An arginine sits in the middle of this site, on a helical face of a hemerythrin domain-containing protein from Herbidospora, and both helices of the starting design, a 67-residue minibinder, reach it. Every structure and binding outcome here is computed; none has been measured.

The target sequence is: MSADRPDTHDMLVVHRVFRRESQVLAELVPAVAAGDVMRARILAAHYRDHAMGLHHHHSAEDDLIWPKLLARVDMEADMVIRMEHQHERVSSGLDRIETVLPEWERTADPALGDRLAGLFADHRAALVEHLDDEEEHILGLIEEHLSVAEWAAAGIRGGWASYAGLQEAD

The starting design is: MASEEYKKAAIEFFLDTLEIMIKELEDDLKEIDEDDEDSEEKKEEVIKDFFVEVAFELNLLLRRLKQ

That arginine is the target's R20. The binder's I20 and M21 lie against it, while the binder's E24 and E53 form salt bridges with both it and the target's R16. To one side, Y6, A9 and F13 of the binder's first helix cover a largely hydrophobic target patch made of V24, L28, M38, I42, L43 and H46, and the binder's D16 pairs with the target's R39. The second helix runs past the target's H9, V13, V17 and Y163 and ends near its D49. All mutations are in the binder, and each candidate is built on the running best and compared with it.

In complex with the target, the first candidate, F56H, is predicted to enhance affinity. The phenylalanine, on the second helix, rests against the target's V17 and Y163. Histidine gives up V17 but stays against Y163 and adds a hydrogen bond to it, while the binder's E53 settles closer against the target's R16. A ring that can both pack and hydrogen bond plausibly suits a tyrosine neighbour better than a purely nonpolar one. F56H is carried forward.

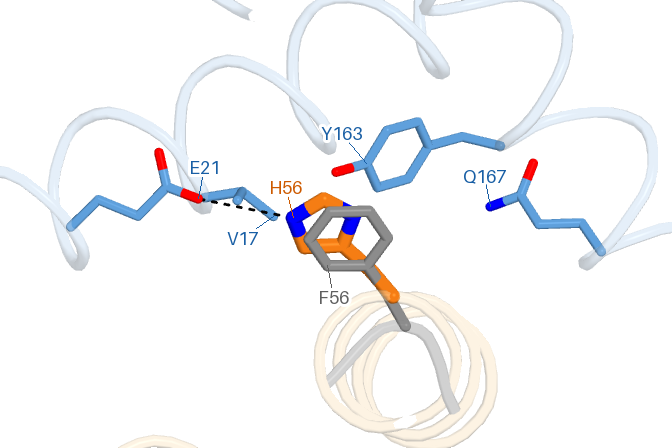
F56H near the target's V17 and Y163, with the old side chain in gray, the new one in orange and target residues in blue. The close-ups each come from a single predicted structure, whose polar contacts are dashed; some don't hold up in repeat predictions, and the text doesn't count them.

According to the prediction, E24Q/R64K binds the target worse than the running best. Glutamine at 24 loses the salt bridges to the target's R16 and R20. Lysine at 64, near the end of the second helix, leaves the target's D49 for I42. The binder's E57 picks up R20, but its D49 and E53 slip off the target's V13. The cost could come from either mutation or from this wider rearrangement, and neither is kept.

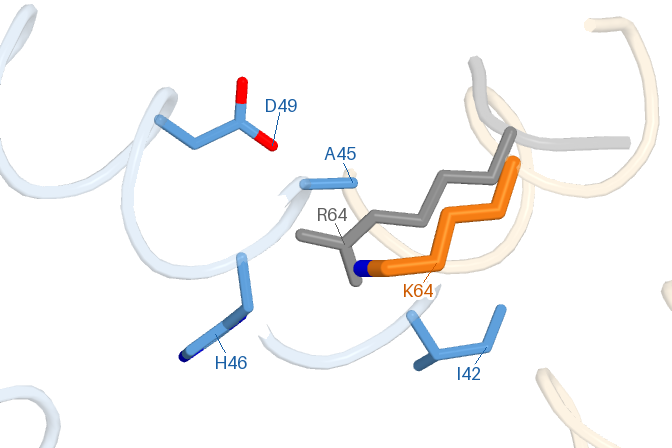
R64K with the target's I42, A45, H46 and D49.

A55L/R64W appears in the model to impair binding. Leucine at 55 touches the target's L166 just as alanine does. Tryptophan at 64 trades the salt bridge with the target's D49 for contact with its I42, A45 and H46. Covering more surface is evidently not enough, though the contacts do not reveal which of the larger side chains is at fault.

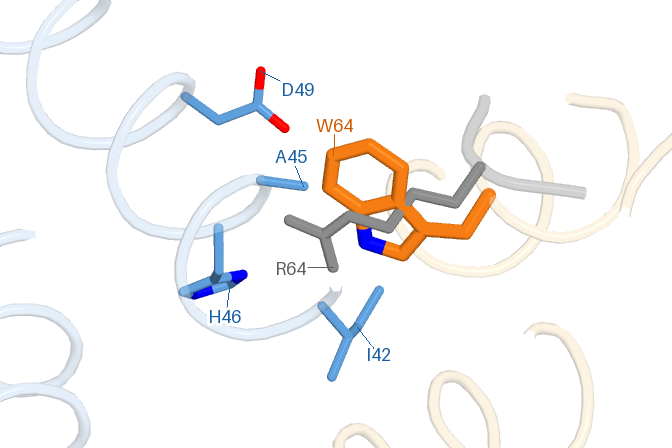
R64W with the target's I42, A45, H46 and D49.

The model says S39A leaves the interface about as strong as before. Neither serine nor alanine at this second-helix position makes lasting contact with the target, so little change is expected. The binder's A55 drifts off the target's L166 at no evident cost. Like every candidate that only ties, this one is set aside.

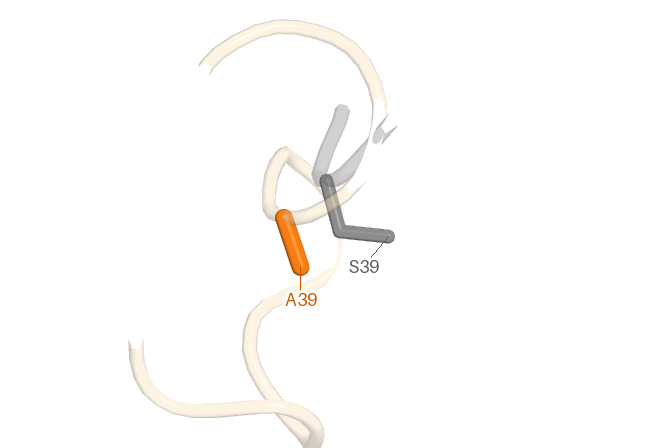
S39A, with no target residue close enough to be drawn.

If K48E goes ahead, the running best is predicted to be matched as a binder. The lysine, on the second helix, leans on the target's Q167, whereas glutamate finds no regular partner. Reversing the charge and dropping the contact make little difference, which suggests a peripheral position.

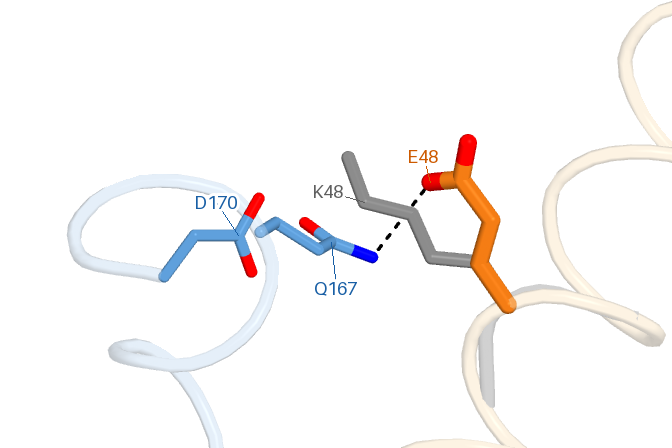
K48E near the target's Q167 and D170.

Introduced into the running best, L60Y produces a computed loss in binding. Leucine, on the second helix, sits against the target's D49. Tyrosine keeps that contact, reaches the target's H46 and hydrogen bonds to its E21, while the binder's A55 leaves L166. The added contacts do not explain the loss; perhaps the ring is too large to sit comfortably here. Leucine stays.

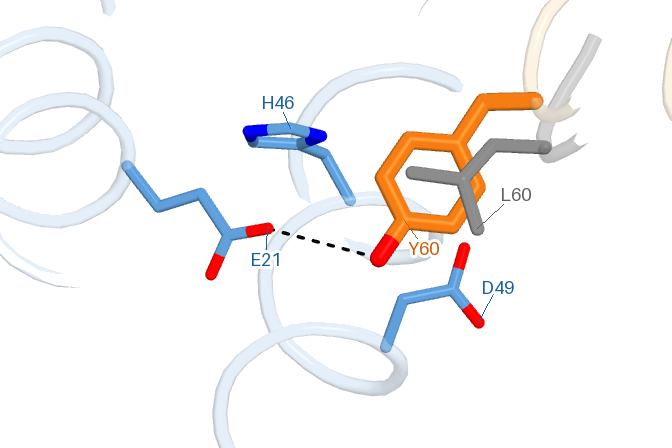
L60Y with the target's E21, H46 and D49.

For the complex, Y6K/A9V is predicted to reduce affinity by a large margin. The tyrosine, early in the first helix, lies across the target's M38, R41 and I42. Lysine still reaches M38 and I42 but puts a positive charge beside R41. Valine at 9 extends alanine's contact with M38 to R39 and I42, and the target's R39 switches partners from the binder's D16 to its E12. Losing the ring and adding repulsion is a likely cause, although crowding by valine cannot be excluded.

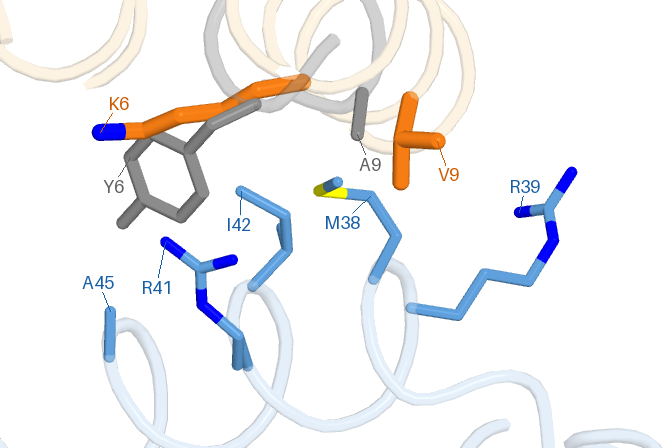
Y6K/A9V with the target's M38, R39, R41 and I42.

The prediction has D16E/T17I binding the target better than the running best. Both positions are in the middle of the first helix. Glutamate preserves the salt bridge to the target's R39 with a longer reach. Threonine at 17 only grazes the target's R20, whereas isoleucine makes a hydrophobic contact with its V24. The binder's A9 also gains I42, and its F13 lets go of L28. Extending the nonpolar surface while retaining the charge pair is a reasonable explanation, but the credit belongs to the two mutations together. Both join F56H in the running best.

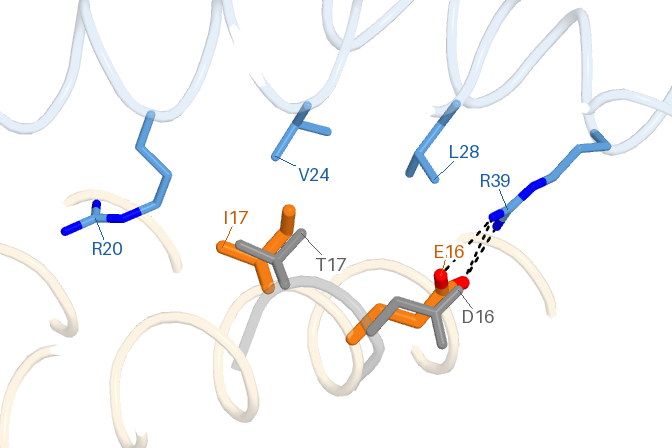
D16E/T17I with the target's R20, V24, L28 and R39.

F13L/I20V appears to have no effect on modelled binding. Leucine at 13 holds on to the target's I42, L43 and H46 but falls short of V24, and valine at 20 still meets the target's R20. The binder's A10 and I17 gain contacts with I42 and H46 respectively, which may make up for the smaller side chains.

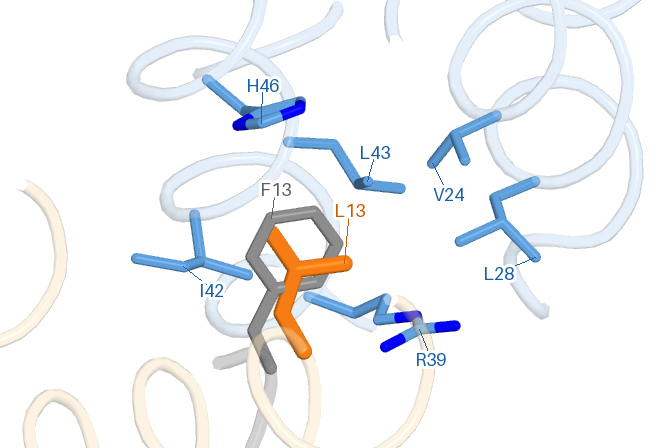
F13L with the target's V24, L28, I42, L43 and H46.

By the model's account, F13L/M21L leaves the strength of the interface intact. Leucine at 13 again keeps the target's I42, L43 and H46 and loses V24, while leucine at 21 takes over methionine's place against R20. With two different companion mutations, then, position 13 manages without an aromatic ring.

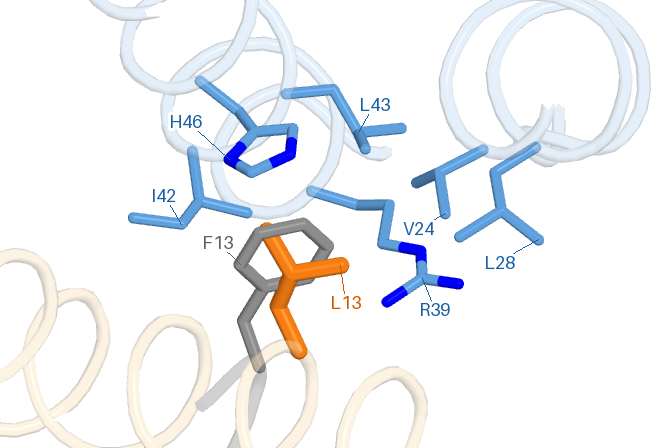
F13L, here from the F13L/M21L candidate, with the target's V24, I42, L43 and H46.

Should E16Q/E45M go ahead, it is expected to match the running best. Glutamine at 16 replaces the salt bridge to the target's R39 with a hydrogen bond and also touches L28. Methionine at 45, on the second helix, lies against the target's H9 as glutamate does. Neither charge seems essential, perhaps because each replacement keeps the same partner.

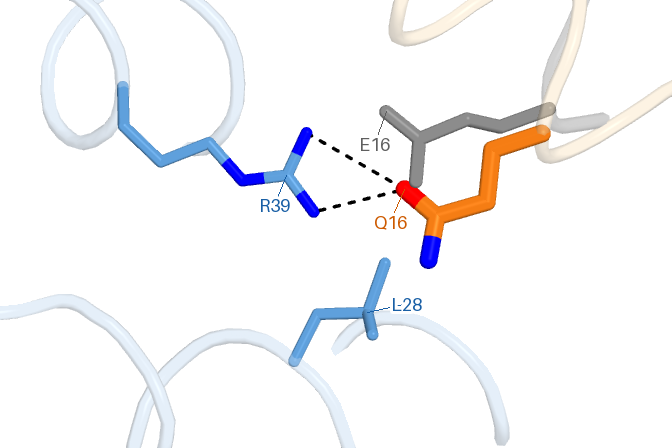
E16Q with the target's L28 and R39.

Introduced alone, M21L produces no net change in predicted binding. Either side chain can lie along the target's R20, whose stem offers a nonpolar surface below the charged tip. The target's M38 exchanges the binder's A9 for its E5, without apparent consequence.

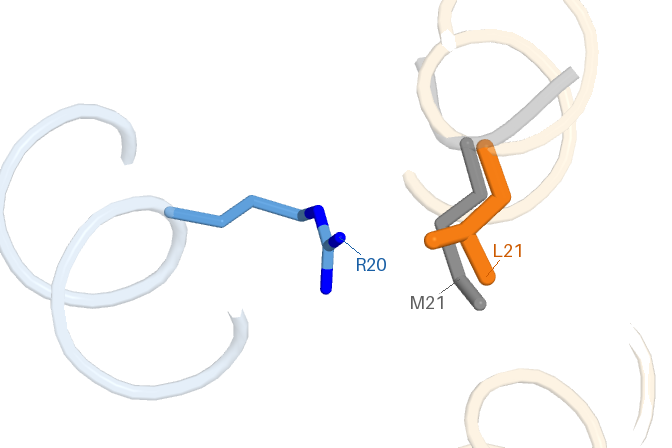
M21L beside the target's R20.

In the modelled complex, E45Q/V52G is an affinity-neutral change. Glutamine at 45 stays against the target's H9 and adds a hydrogen bond to it. Glycine at 52 gives up valine's contact with the target's L166 and only brushes Y163. The effects may cancel, or both may be small.

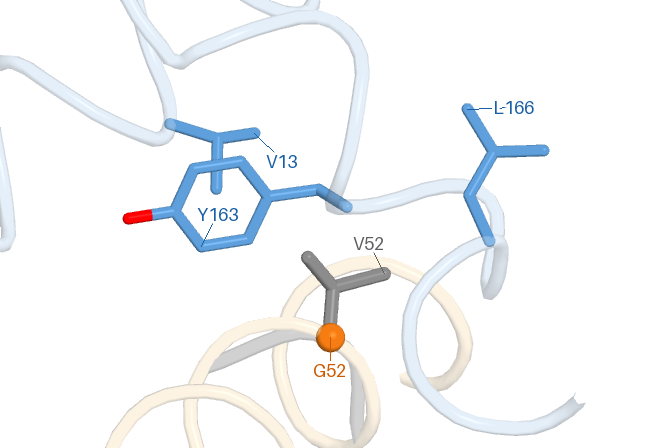
V52G near the target's V13, Y163 and L166.

According to the prediction, A10N/F13W binds no differently from the running best. Asparagine at 10 reaches the target's I42, which alanine hardly meets. Tryptophan at 13 retains all of phenylalanine's partners and adds the target's L28. The patch seems to have room for a larger ring, but the pair earns nothing for the extra coverage.

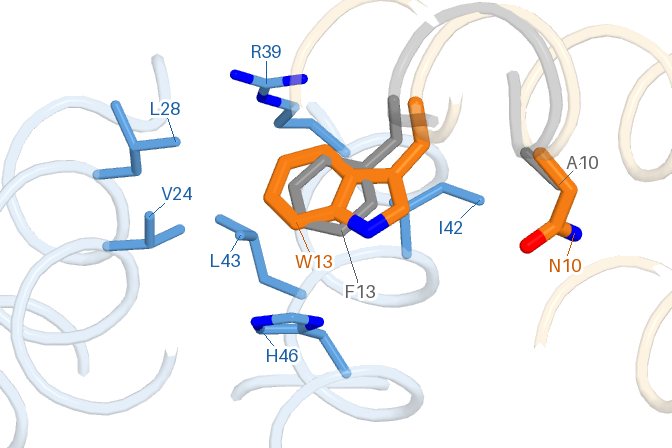
A10N/F13W with the target's V24, L28, I42, L43 and H46.

E16W appears, in the prediction, to impair binding. Tryptophan abandons the target's R39 and lies on its V24 and L28, leaving the binder's E12 to pair with the arginine. Aspartate, glutamate and glutamine at 16 all make a polar contact with R39, so the inference is that this position suits a polar partner for the arginine better than a bulky ring. Glutamate stays.

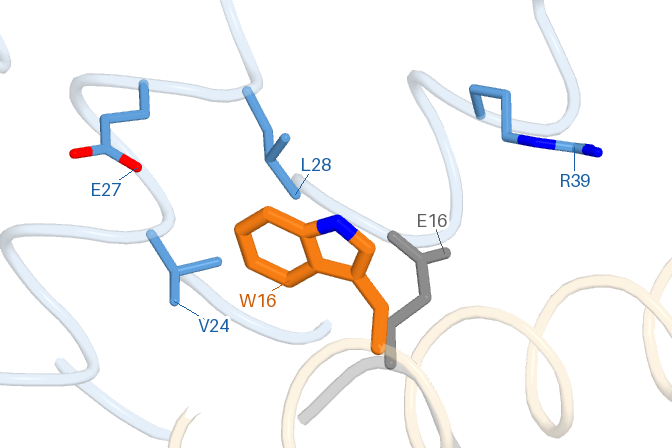
E16W with the target's V24, L28 and R39.

The model says R64A leaves binding essentially unchanged. Alanine loses both the salt bridge to the target's D49 and the contact with its H46, and gains nothing in return. That bridge therefore looks dispensable, and its removal alone is unlikely to explain the losses with E24Q/R64K and A55L/R64W.

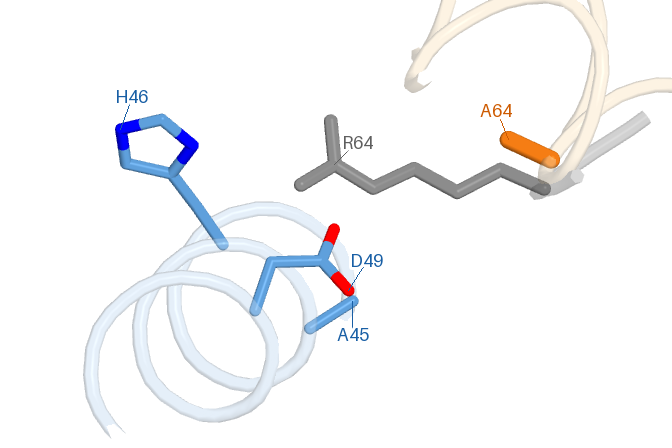
R64A near the target's A45, H46 and D49.

If E16W/I20N goes ahead, the running best is predicted to remain the better binder. Tryptophan again moves from the target's R39 to V24 and L28. Asparagine at 20 loses isoleucine's hold on the target's R20, and the binder's I17 comes off V24. Since E16W is unfavorable by itself, no separate penalty can be assigned to I20N.

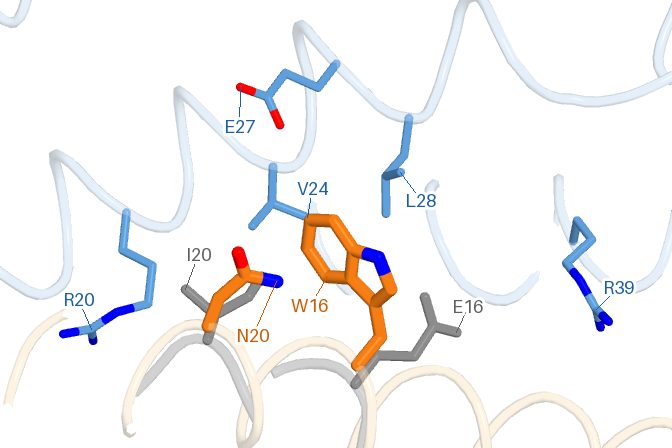
E16W/I20N with the target's R20, V24, L28 and R39.

Introduced into the running best, F13Y/E24P produces no net change in computed binding. Tyrosine at 13 keeps the target's I42, L43 and H46 and hydrogen bonds to H46, but loses V24. Proline at 24 removes the salt bridges to the target's R16 and R20, and the binder's D28 also parts from R16, while its E57 picks up R20. A tie is surprising, since proline usually disrupts a helix. The new interactions may compensate, or the bridges from E24 may matter less than they seem to.

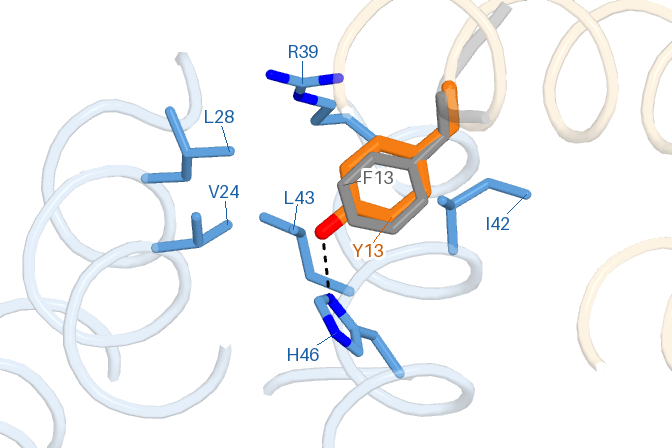
F13Y with the target's V24, I42, L43 and H46.

For the binder on its target, V52W is predicted to be affinity-neutral. Tryptophan leaves the target's L166, valine's partner, and rests on its V13 instead. With glycine also tolerated here in E45Q/V52G, side-chain size at 52 seems to count for little.

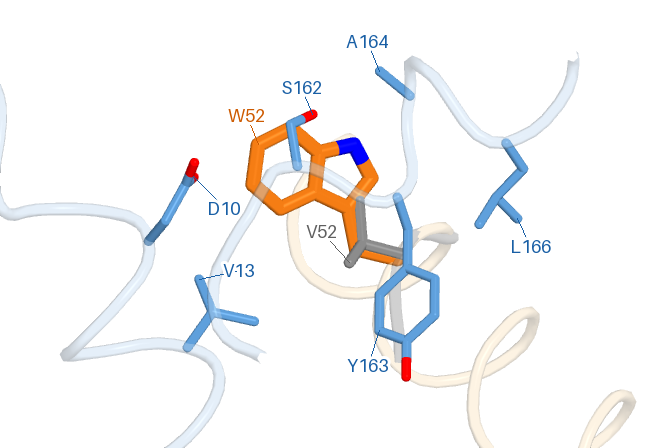
V52W with the target's V13, Y163 and L166.

The best design overall carries D16E/T17I/F56H. It is predicted to bind better than the starting design, and its interface is modelled with confidence, although the contact between the binder's H56 and the target's Y163 is not a steady feature of this final model.

Its sequence is: MASEEYKKAAIEFFLEILEIMIKELEDDLKEIDEDDEDSEEKKEEVIKDFFVEVAHELNLLLRRLKQ

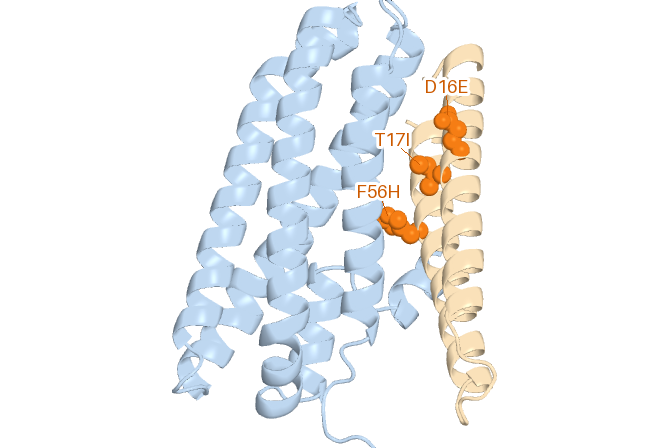
The final complex, with the target in pale blue, the binder in pale orange and the side chains that differ from the start as orange spheres.

The predictions favor a binder whose first helix covers the target's hydrophobic patch and offers a polar partner to the arginine at its edge. That means keeping Y6 and a small A9 over the target's M38 and I42, and a large, mostly nonpolar side chain at 13 against I42, L43 and H46, where leucine, tyrosine and tryptophan each appear in candidates that match phenylalanine. Glutamate at 16, facing the target's R39, is favored together with isoleucine at 17 on the target's V24, and glutamine at 16 seems acceptable. Aliphatic side chains at 20 and 21 suit the stem of the target's R20. On the second helix, histidine is preferred to phenylalanine at 56, and leucine to tyrosine at 60. The binder's E24, D28 and E53 complement the target's R16 and R20, and its D49 hydrogen bonds to H9, but none is tested alone and E24 can be lost in at least one setting.

The predictions leave latitude at binder positions 39, 45, 48 and 52, and do not require the salt bridge from 64. They argue most strongly against Y6K/A9V, which puts a positive charge beside the target's R41, and also against tryptophan at 16, tyrosine at 60, and the pairs E24Q/R64K and A55L/R64W. Across these candidates, adding bulk to touch more of the target brings no predicted gain when the new side chain is a large aromatic ring.